# Mutating a nanobody against a Toprim domain-containing protein

The nanobody covered a surface of helix, strand and loop on a Toprim domain-containing protein from Bacillaceae. The patch took in the N-terminal end of the target sequence and mixed hydrophobic side chains with glutamates and lysines. All structures and binding effects described here were computed, not observed.

Target sequence: MAKVFSEKVILVEGRSDKLKLLTILAEATEIVCTNGTISNVKLEEILSPLEELPIYAFLDSDKSGEQIRSVVRKVYPEAIHLYTNPVYGEVANTPLDVLASILQRAKIKVKKEFLS

Starting nanobody: QVQLVESGGGLVQAGGSLRLSCAVSGRLSSIYALGWFRQAPGKEREFVAGIRSRSGTTYVADSAKGRFTISRDNAKNSVYLQMDSLKPEDTALYYCAAKQFRRLPDGSGYESIIYWGQGTQVTVSS

The predicted pose of the binder on its target:
């Protein structure tokens, strides 16, 4: 399928999160990193070229992640919020099979080796 | 739901030109991309050209680069494929396609839907 029919945008906190998701995903997905706390203006700056696509926020289950989600809810109220289990705390610490399960439930395609 | 109706196909000599049109109707919100695909007898359907709805960014397949141009008229809810320097290998059934995202009511994700037109035949004689 050509690039023009790209599927989704996933917002993560850092590059380690992005690399981890890339090992799982089976569809064309734009993965964007916040790299820390972000303002409304900065969020719009990094996402405005992609805002016609569905936006998912896959952020850590801690205070920092929730602060970013608050900004996302304000600027992109239709964004889908994905959560890892609090026992792992961070996306980067979450096992690949758990991440794949979360993505599948959100209708994001994952590679065959992660299908249940 | 979205309906796509293609027109403009026909028989043309090699080196000639055709302009395909696709009229788009229905629920047009959340359509993020429109495009053209083609299928020749005995071959798989292949991408020809596409355009993103909001940005207007266009993509053209390598086989058609420099010869085909995709455009959109938002006022008429139409997308066009201008085909120049046609070759016999361009002979195919040409389909208009639209990609739509629909947010699930419970907020768990987005459903992805592709709509297809019925196709318009393009035949290029040598």
């Amino acid at each position: 399928m050509a690039k023009v029919f790209s599927e989704k945008v996933i917002l993560v906190e850092g590059r380690s999160d992005k690399l981890k998701l890339l090992t799982i995903l089976a569809e064309a997905t734009e993965i964007v990193c916040t790299n820390g706390t972000i303002s409304n203006v900065k969020l719009e700056e990094i996402l405005s070229p992609l805002e016609e696509l569905p936006i998912y926020a896959f952020l850590d289950s801690d205070k920092s992640g929730e602060q970013i989600r608050s900004v996302v809810r304000k600027v992109y109220p239709e964004a889908i919020h994905l959560y890892t289990n609090p026992v792992y705390g961070e996306v980067a610490n979450t096992p690949l099979d758990v991440l794949a399960s979360i993505l599948q439930r959100a209708k994001i395609k994952v590679k065959k080796e992660f299908l249940s | 739901q979205v309906q796509l109706v293609e027109s403009g196909g026909g028989l043309v000599q090699a080196g000639g030109s055709l302009r395909l049109s696709c009229a788009v109707s229905g629920r047009l919100s959340s359509i993020y991309a429109l495009g053209w695909f083609r299928q020749a007898p005995g071959k798989e359907r292949e991408f020809v050209a596409g355009i993103r709805s909001r940005s207007g960014t266009t993509y053209v397949a390598d086989s058609a680069k420099g010869r085909f141009t995709i455009s959109r008229d938002n006022a008429k809810n139409s997308v066009y494929l201008q085909m120049d320097s046609l070759k016999p290998e361009d002979t195919a059934l040409y389909y208009c396609a639209a990609k739509q995202f629909r947010r699930l009511p419970d907020g768990s994700g987005y459903e992805s839907i592709i709509y297809w037109g019925q196709g318009t035949q393009v035949t290029v004689s040598s």

Residues are numbered sequentially along each chain, not by an antibody scheme. Each mutant was made from, and compared with, the best design at that point, called the parent.

1. K99L. Predicted binding by this mutant surpassed that of the parent. In CDR3, K99 had rested against target F5 and formed a salt bridge with target E7. Leucine gave up the bridge but kept the F5 contact, and binder R52 gained a contact with target L53. A hydrophobic neighbour for F5 was apparently worth more than the charge pair. K99L was carried forward.

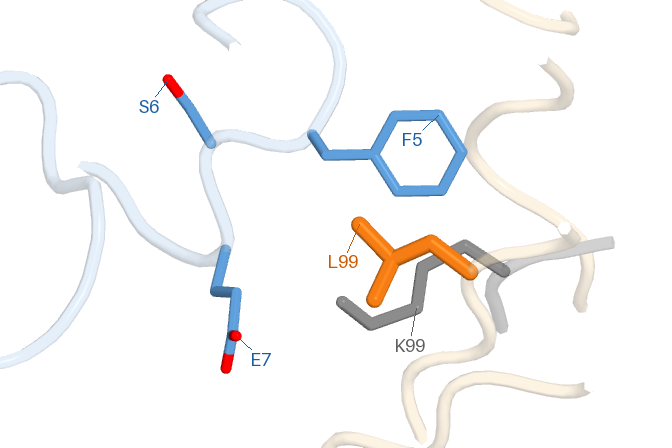
K99L with the old side chain in gray, the new one in orange, and target F5, S6 and E7 in blue. Dashes in these pictures mark polar contacts in a single prediction; the text goes by what most predictions agree on, which may be fewer bonds.

2. R52L was likely detrimental to binding, relative to the parent. This CDR2 arginine had hydrogen-bonded to the backbone of target K3 and V4, touched V4, E52 and L53, and formed a salt bridge with E52. Leucine, shorter and without polar groups, kept only the V4 contact. A new backbone hydrogen bond between binder R54 and target E52 apparently did not compensate.

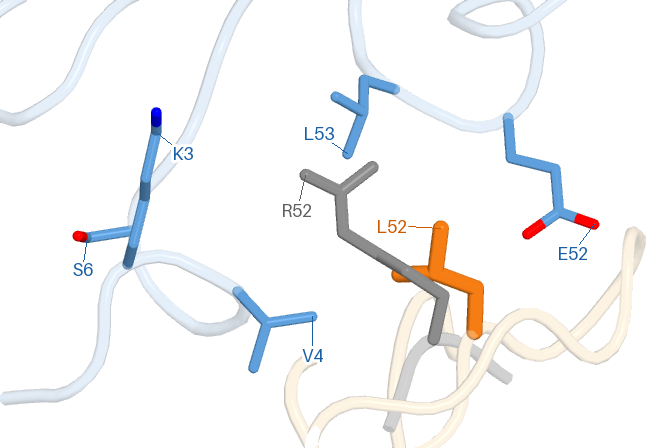
R52L with target K3, V4, S6, E52 and L53.

3. L99I, when introduced into the parent, impaired predicted binding. Isoleucine still met target F5 and also reached E7. Around it, binder Y32 gained contacts with target V4 and F5, while binder R52 lost its hold on target V4 and L53. Branching closer to the backbone may have unsettled the neighbouring side chains.

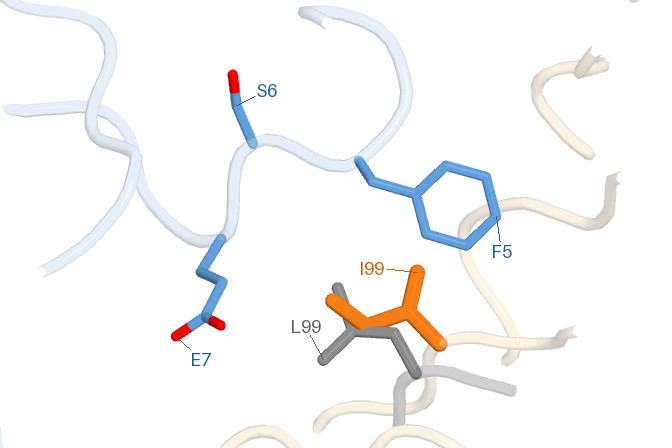
L99I with target F5, S6 and E7.

4. G109M was called far worse for predicted binding. In CDR3, G109 had only grazed target Y56, I80 and A106, and the mutant could not be placed reliably on the target. The loop may have lacked room for methionine or needed a backbone shape that favors glycine.

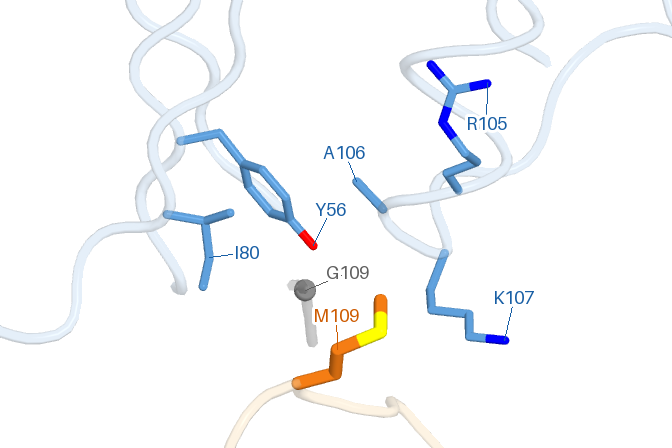
G109M laid onto the parent's pose, with target Y56, I80, R105, A106 and K107.

5. A97K yielded a binder predicted to grip the target far more firmly than the parent. At the base of CDR3, both residues touched target F5, but lysine's long hydrocarbon stem plausibly covered the ring better. Binder S112 gained contacts with target E7 and K8, and binder R54 a backbone hydrogen bond with target E52. Binder Y32 and R103 lost touch with target E52 and I80, respectively. A97K was carried forward.

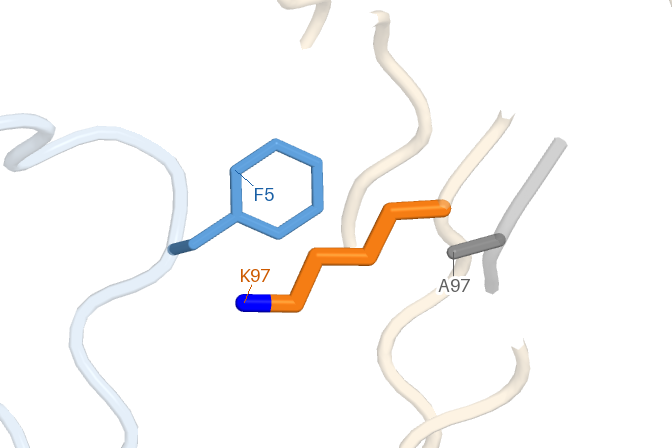
A97K with target F5.

6. F101I. Modelled binding by this mutant exceeded that of the parent. The smaller CDR3 side chain kept target E7 and P54 but let go of L53. Binder Y110 and S112 gained backbone hydrogen bonds with target K8 and K109, and binder Y32 reached target P54, although CDR2 lost hydrogen bonds to target V4 and E52. Removing the ring may have let CDR3 settle closer. F101I was kept.

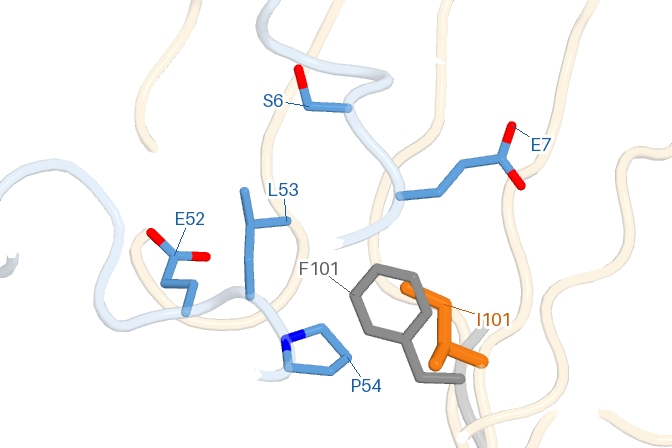
F101I with target S6, E7, E52, L53 and P54.

7. S112G was likely very detrimental to binding. The CDR3 serine had hydrogen-bonded to target E7 and K8 and made a backbone hydrogen bond with target K109. With glycine, no dependable binding pose emerged. Losing the hydroxyl and loosening the backbone probably removed a polar anchor.

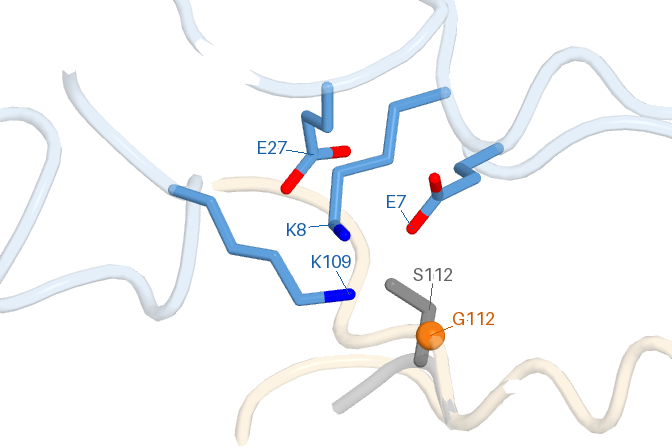
S112G laid onto the parent's pose, with target E7, K8, E27 and K109.

8. Y32W, when introduced into CDR1, had essentially no effect on predicted binding. Tryptophan lay against target E52, L53 and P54, just as tyrosine had, and binder R52 regained a hydrogen bond to the backbone of target V4. The larger ring found no new partner, and the parent was retained.

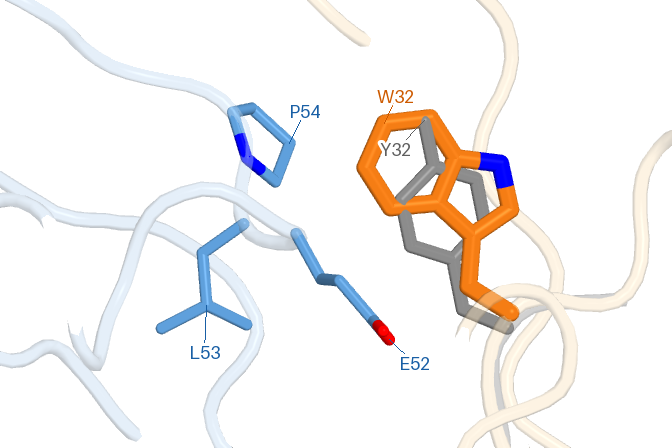
Y32W with target E52, L53 and P54.

9. L99K was computed to be far worse than the parent. Leucine had been touching target F5 and E7, and restoring lysine left the binder's placement uncertain. The starting design had accommodated K99, so the intervening mutations seemed to matter. One possibility was that binder K97 made a second positive charge near target F5 too costly.

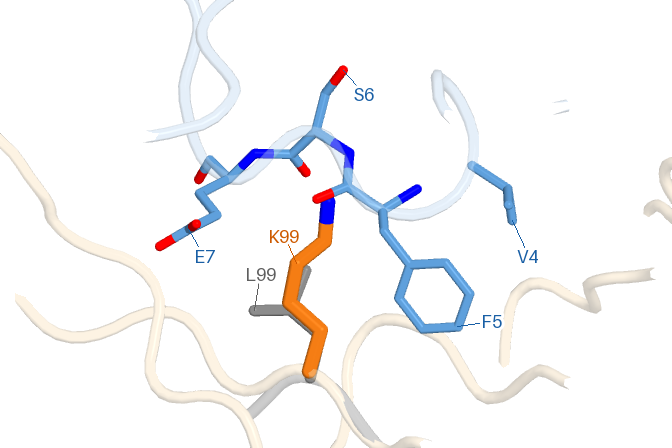
L99K laid onto the parent's pose, with target V4, F5, S6 and E7.

10. L104S yielded a binder expected to hold the target more firmly than the parent. Serine preserved this CDR3 position's contact with target K107, which binder E111 now touched as well, while binder Y32 lost target P54. A small polar residue may have suited the lysine's surroundings better and made room for the glutamate. L104S was carried forward.

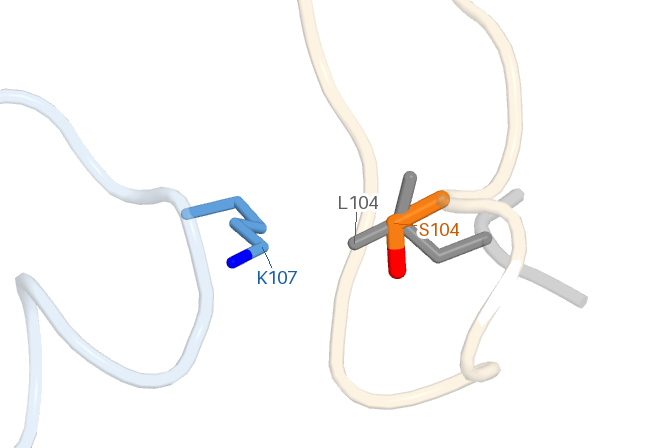
L104S with target K107.

11. Y32K. Predicted binding by this mutant resembled that of the parent. Tyrosine had leaned on target E52 and L53, whereas lysine made no lasting contact. Binder R52 gained a salt bridge with target E52, so either that offset the loss or the ring had contributed little. The mutation was not kept.

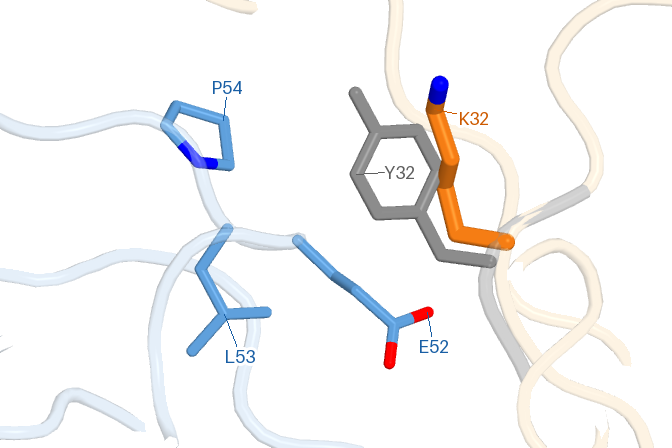
Y32K with target E52, L53 and P54.

12. K97W was likely highly detrimental to binding, relative to the parent. Tryptophan still touched target F5, but binder L99 lost that ring and binder A33 lost target V4. The rigid indole probably crowded a hydrophobic cluster into which flexible lysine had fitted.

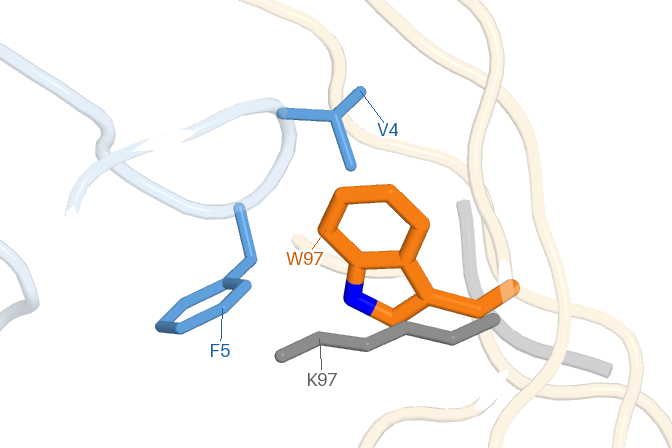
K97W with target V4 and F5.

13. G107S, when introduced into CDR3, left predicted binding about the same. Serine, like glycine, merely brushed target I80, suggesting a peripheral position with room for a small side chain. Binder Y32 gained target P54, and binder R52 gained polar contacts with target V4 and E52, to no evident benefit. The parent stayed.

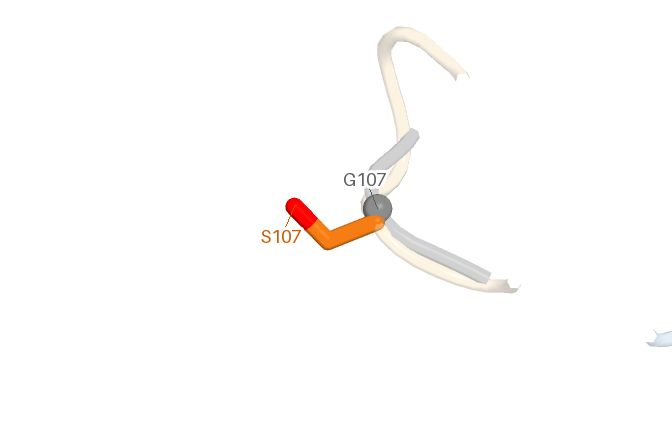
G107S, with no target residue near enough to be drawn.

14. I101Y was called worse for predicted binding. Isoleucine had touched target E7 and P54. Tyrosine kept P54 and hydrogen-bonded to the backbone of target E52, but lost E7. As with the original phenylalanine, a ring seemed to fit less well than a compact aliphatic group.

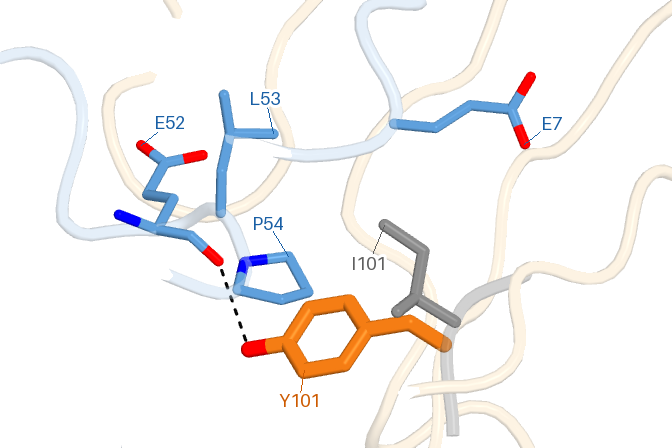
I101Y with target E7, E52, L53 and P54.

15. I101W yielded a binder modelled to grip less firmly than the parent. Tryptophan likewise kept target P54 and traded E7 for a hydrogen bond to the E52 backbone. Binder S112 also lost its backbone hydrogen bond with target K109. Since phenylalanine had touched E7 and still trailed isoleucine, bulk was a likelier common cause than that lost contact.

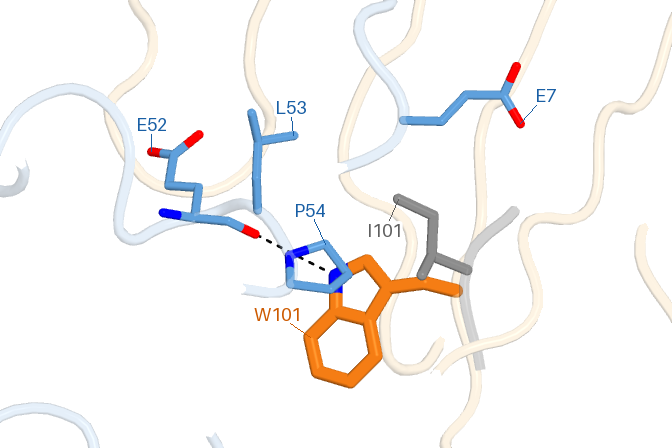
I101W with target E7, E52, L53 and P54.

16. S55E. Computed binding by this mutant was close to that of the parent. The CDR2 serine had hydrogen-bonded to target E52, whereas glutamate simply lay against it, near the like charge of target E51. Binder Y32 lost target L53. Binder R52 gained a hydrogen bond to the target V4 backbone and a salt bridge with E52, perhaps balancing these costs. S55E was not kept.

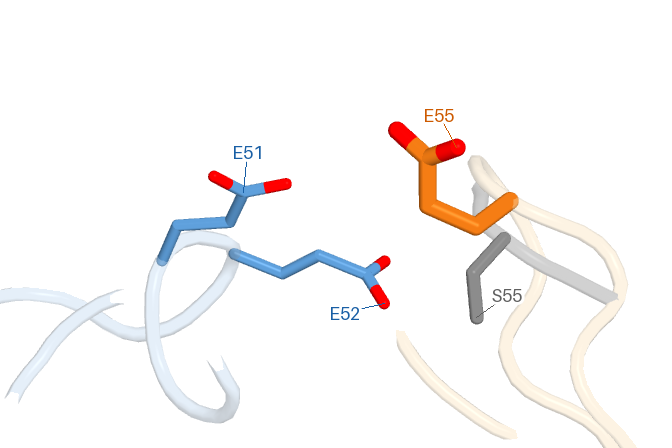
S55E with target E51 and E52.

17. R52G was likely very harmful to binding, relative to the parent. Arginine had spanned target V4 and E52, while glycine held no stable contact. The binder shifted on the target, and its Y32 and S55 both lost target E52. Together with R52L, this suggested that arginine's reach and polar tip helped position this side of the interface.

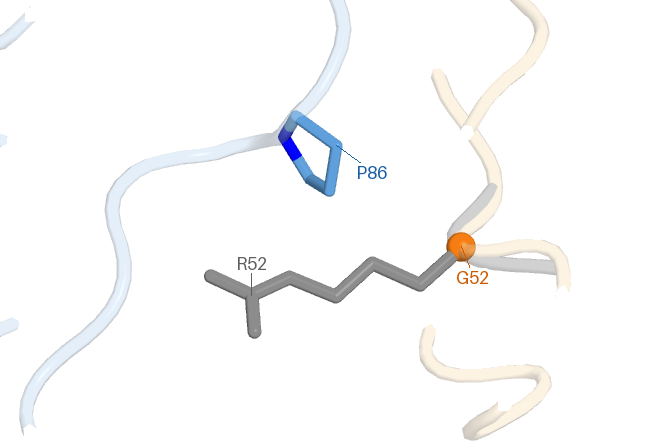
R52G, with the parent laid onto the mutant's pose and target P86 drawn.

The best design was A97K+K99L+F101I+L104S. It was predicted to bind far better than the starting nanobody, and its interface was modelled with confidence.

Final nanobody: QVQLVESGGGLVQAGGSLRLSCAVSGRLSSIYALGWFRQAPGKEREFVAGIRSRSGTTYVADSAKGRFTISRDNAKNSVYLQMDSLKPEDTALYYCKALQIRRSPDGSGYESIIYWGQGTQVTVSS

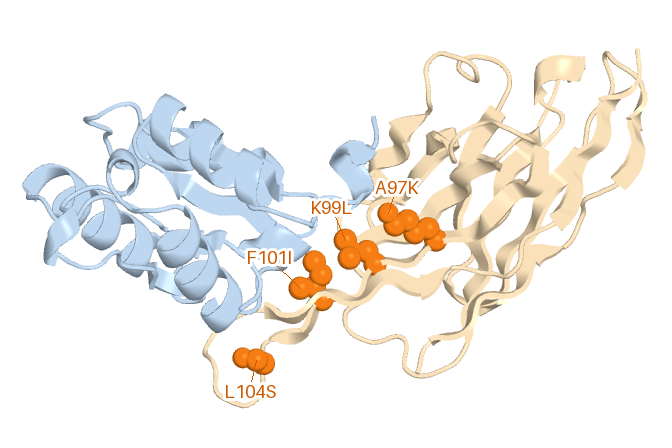
The final complex, with the target in pale blue, the binder in pale orange and the side chains that differ from the start as orange spheres.

Overall, the predictions favored a binder that enclosed target V4 and F5 without crowding them. Binder A33, F37, F47 and Y59 lined that patch, though none was mutated. Next to F5, binder position 97 did best with long, flexible lysine, and position 99 with leucine. Compact isoleucine was favored at binder 101, against target E7 and P54, and small polar serine at binder 104, beside target K107.

The predictions also favored keeping binder R52 across target V4 and E52, binder S112 for its hydrogen bonds to target E7 and K8, and glycine at binder 109. Binder Y110, also untested, contacted target K8, P54, Y56, E78 and I80. Binder positions 32, 55 and 107 tolerated the substitutions tried. The binder changes to avoid were aromatic rings at 101, tryptophan at 97, isoleucine or lysine at 99 (especially lysine alongside K97), methionine at 109, and the loss of the polar side chain at 52 or 112.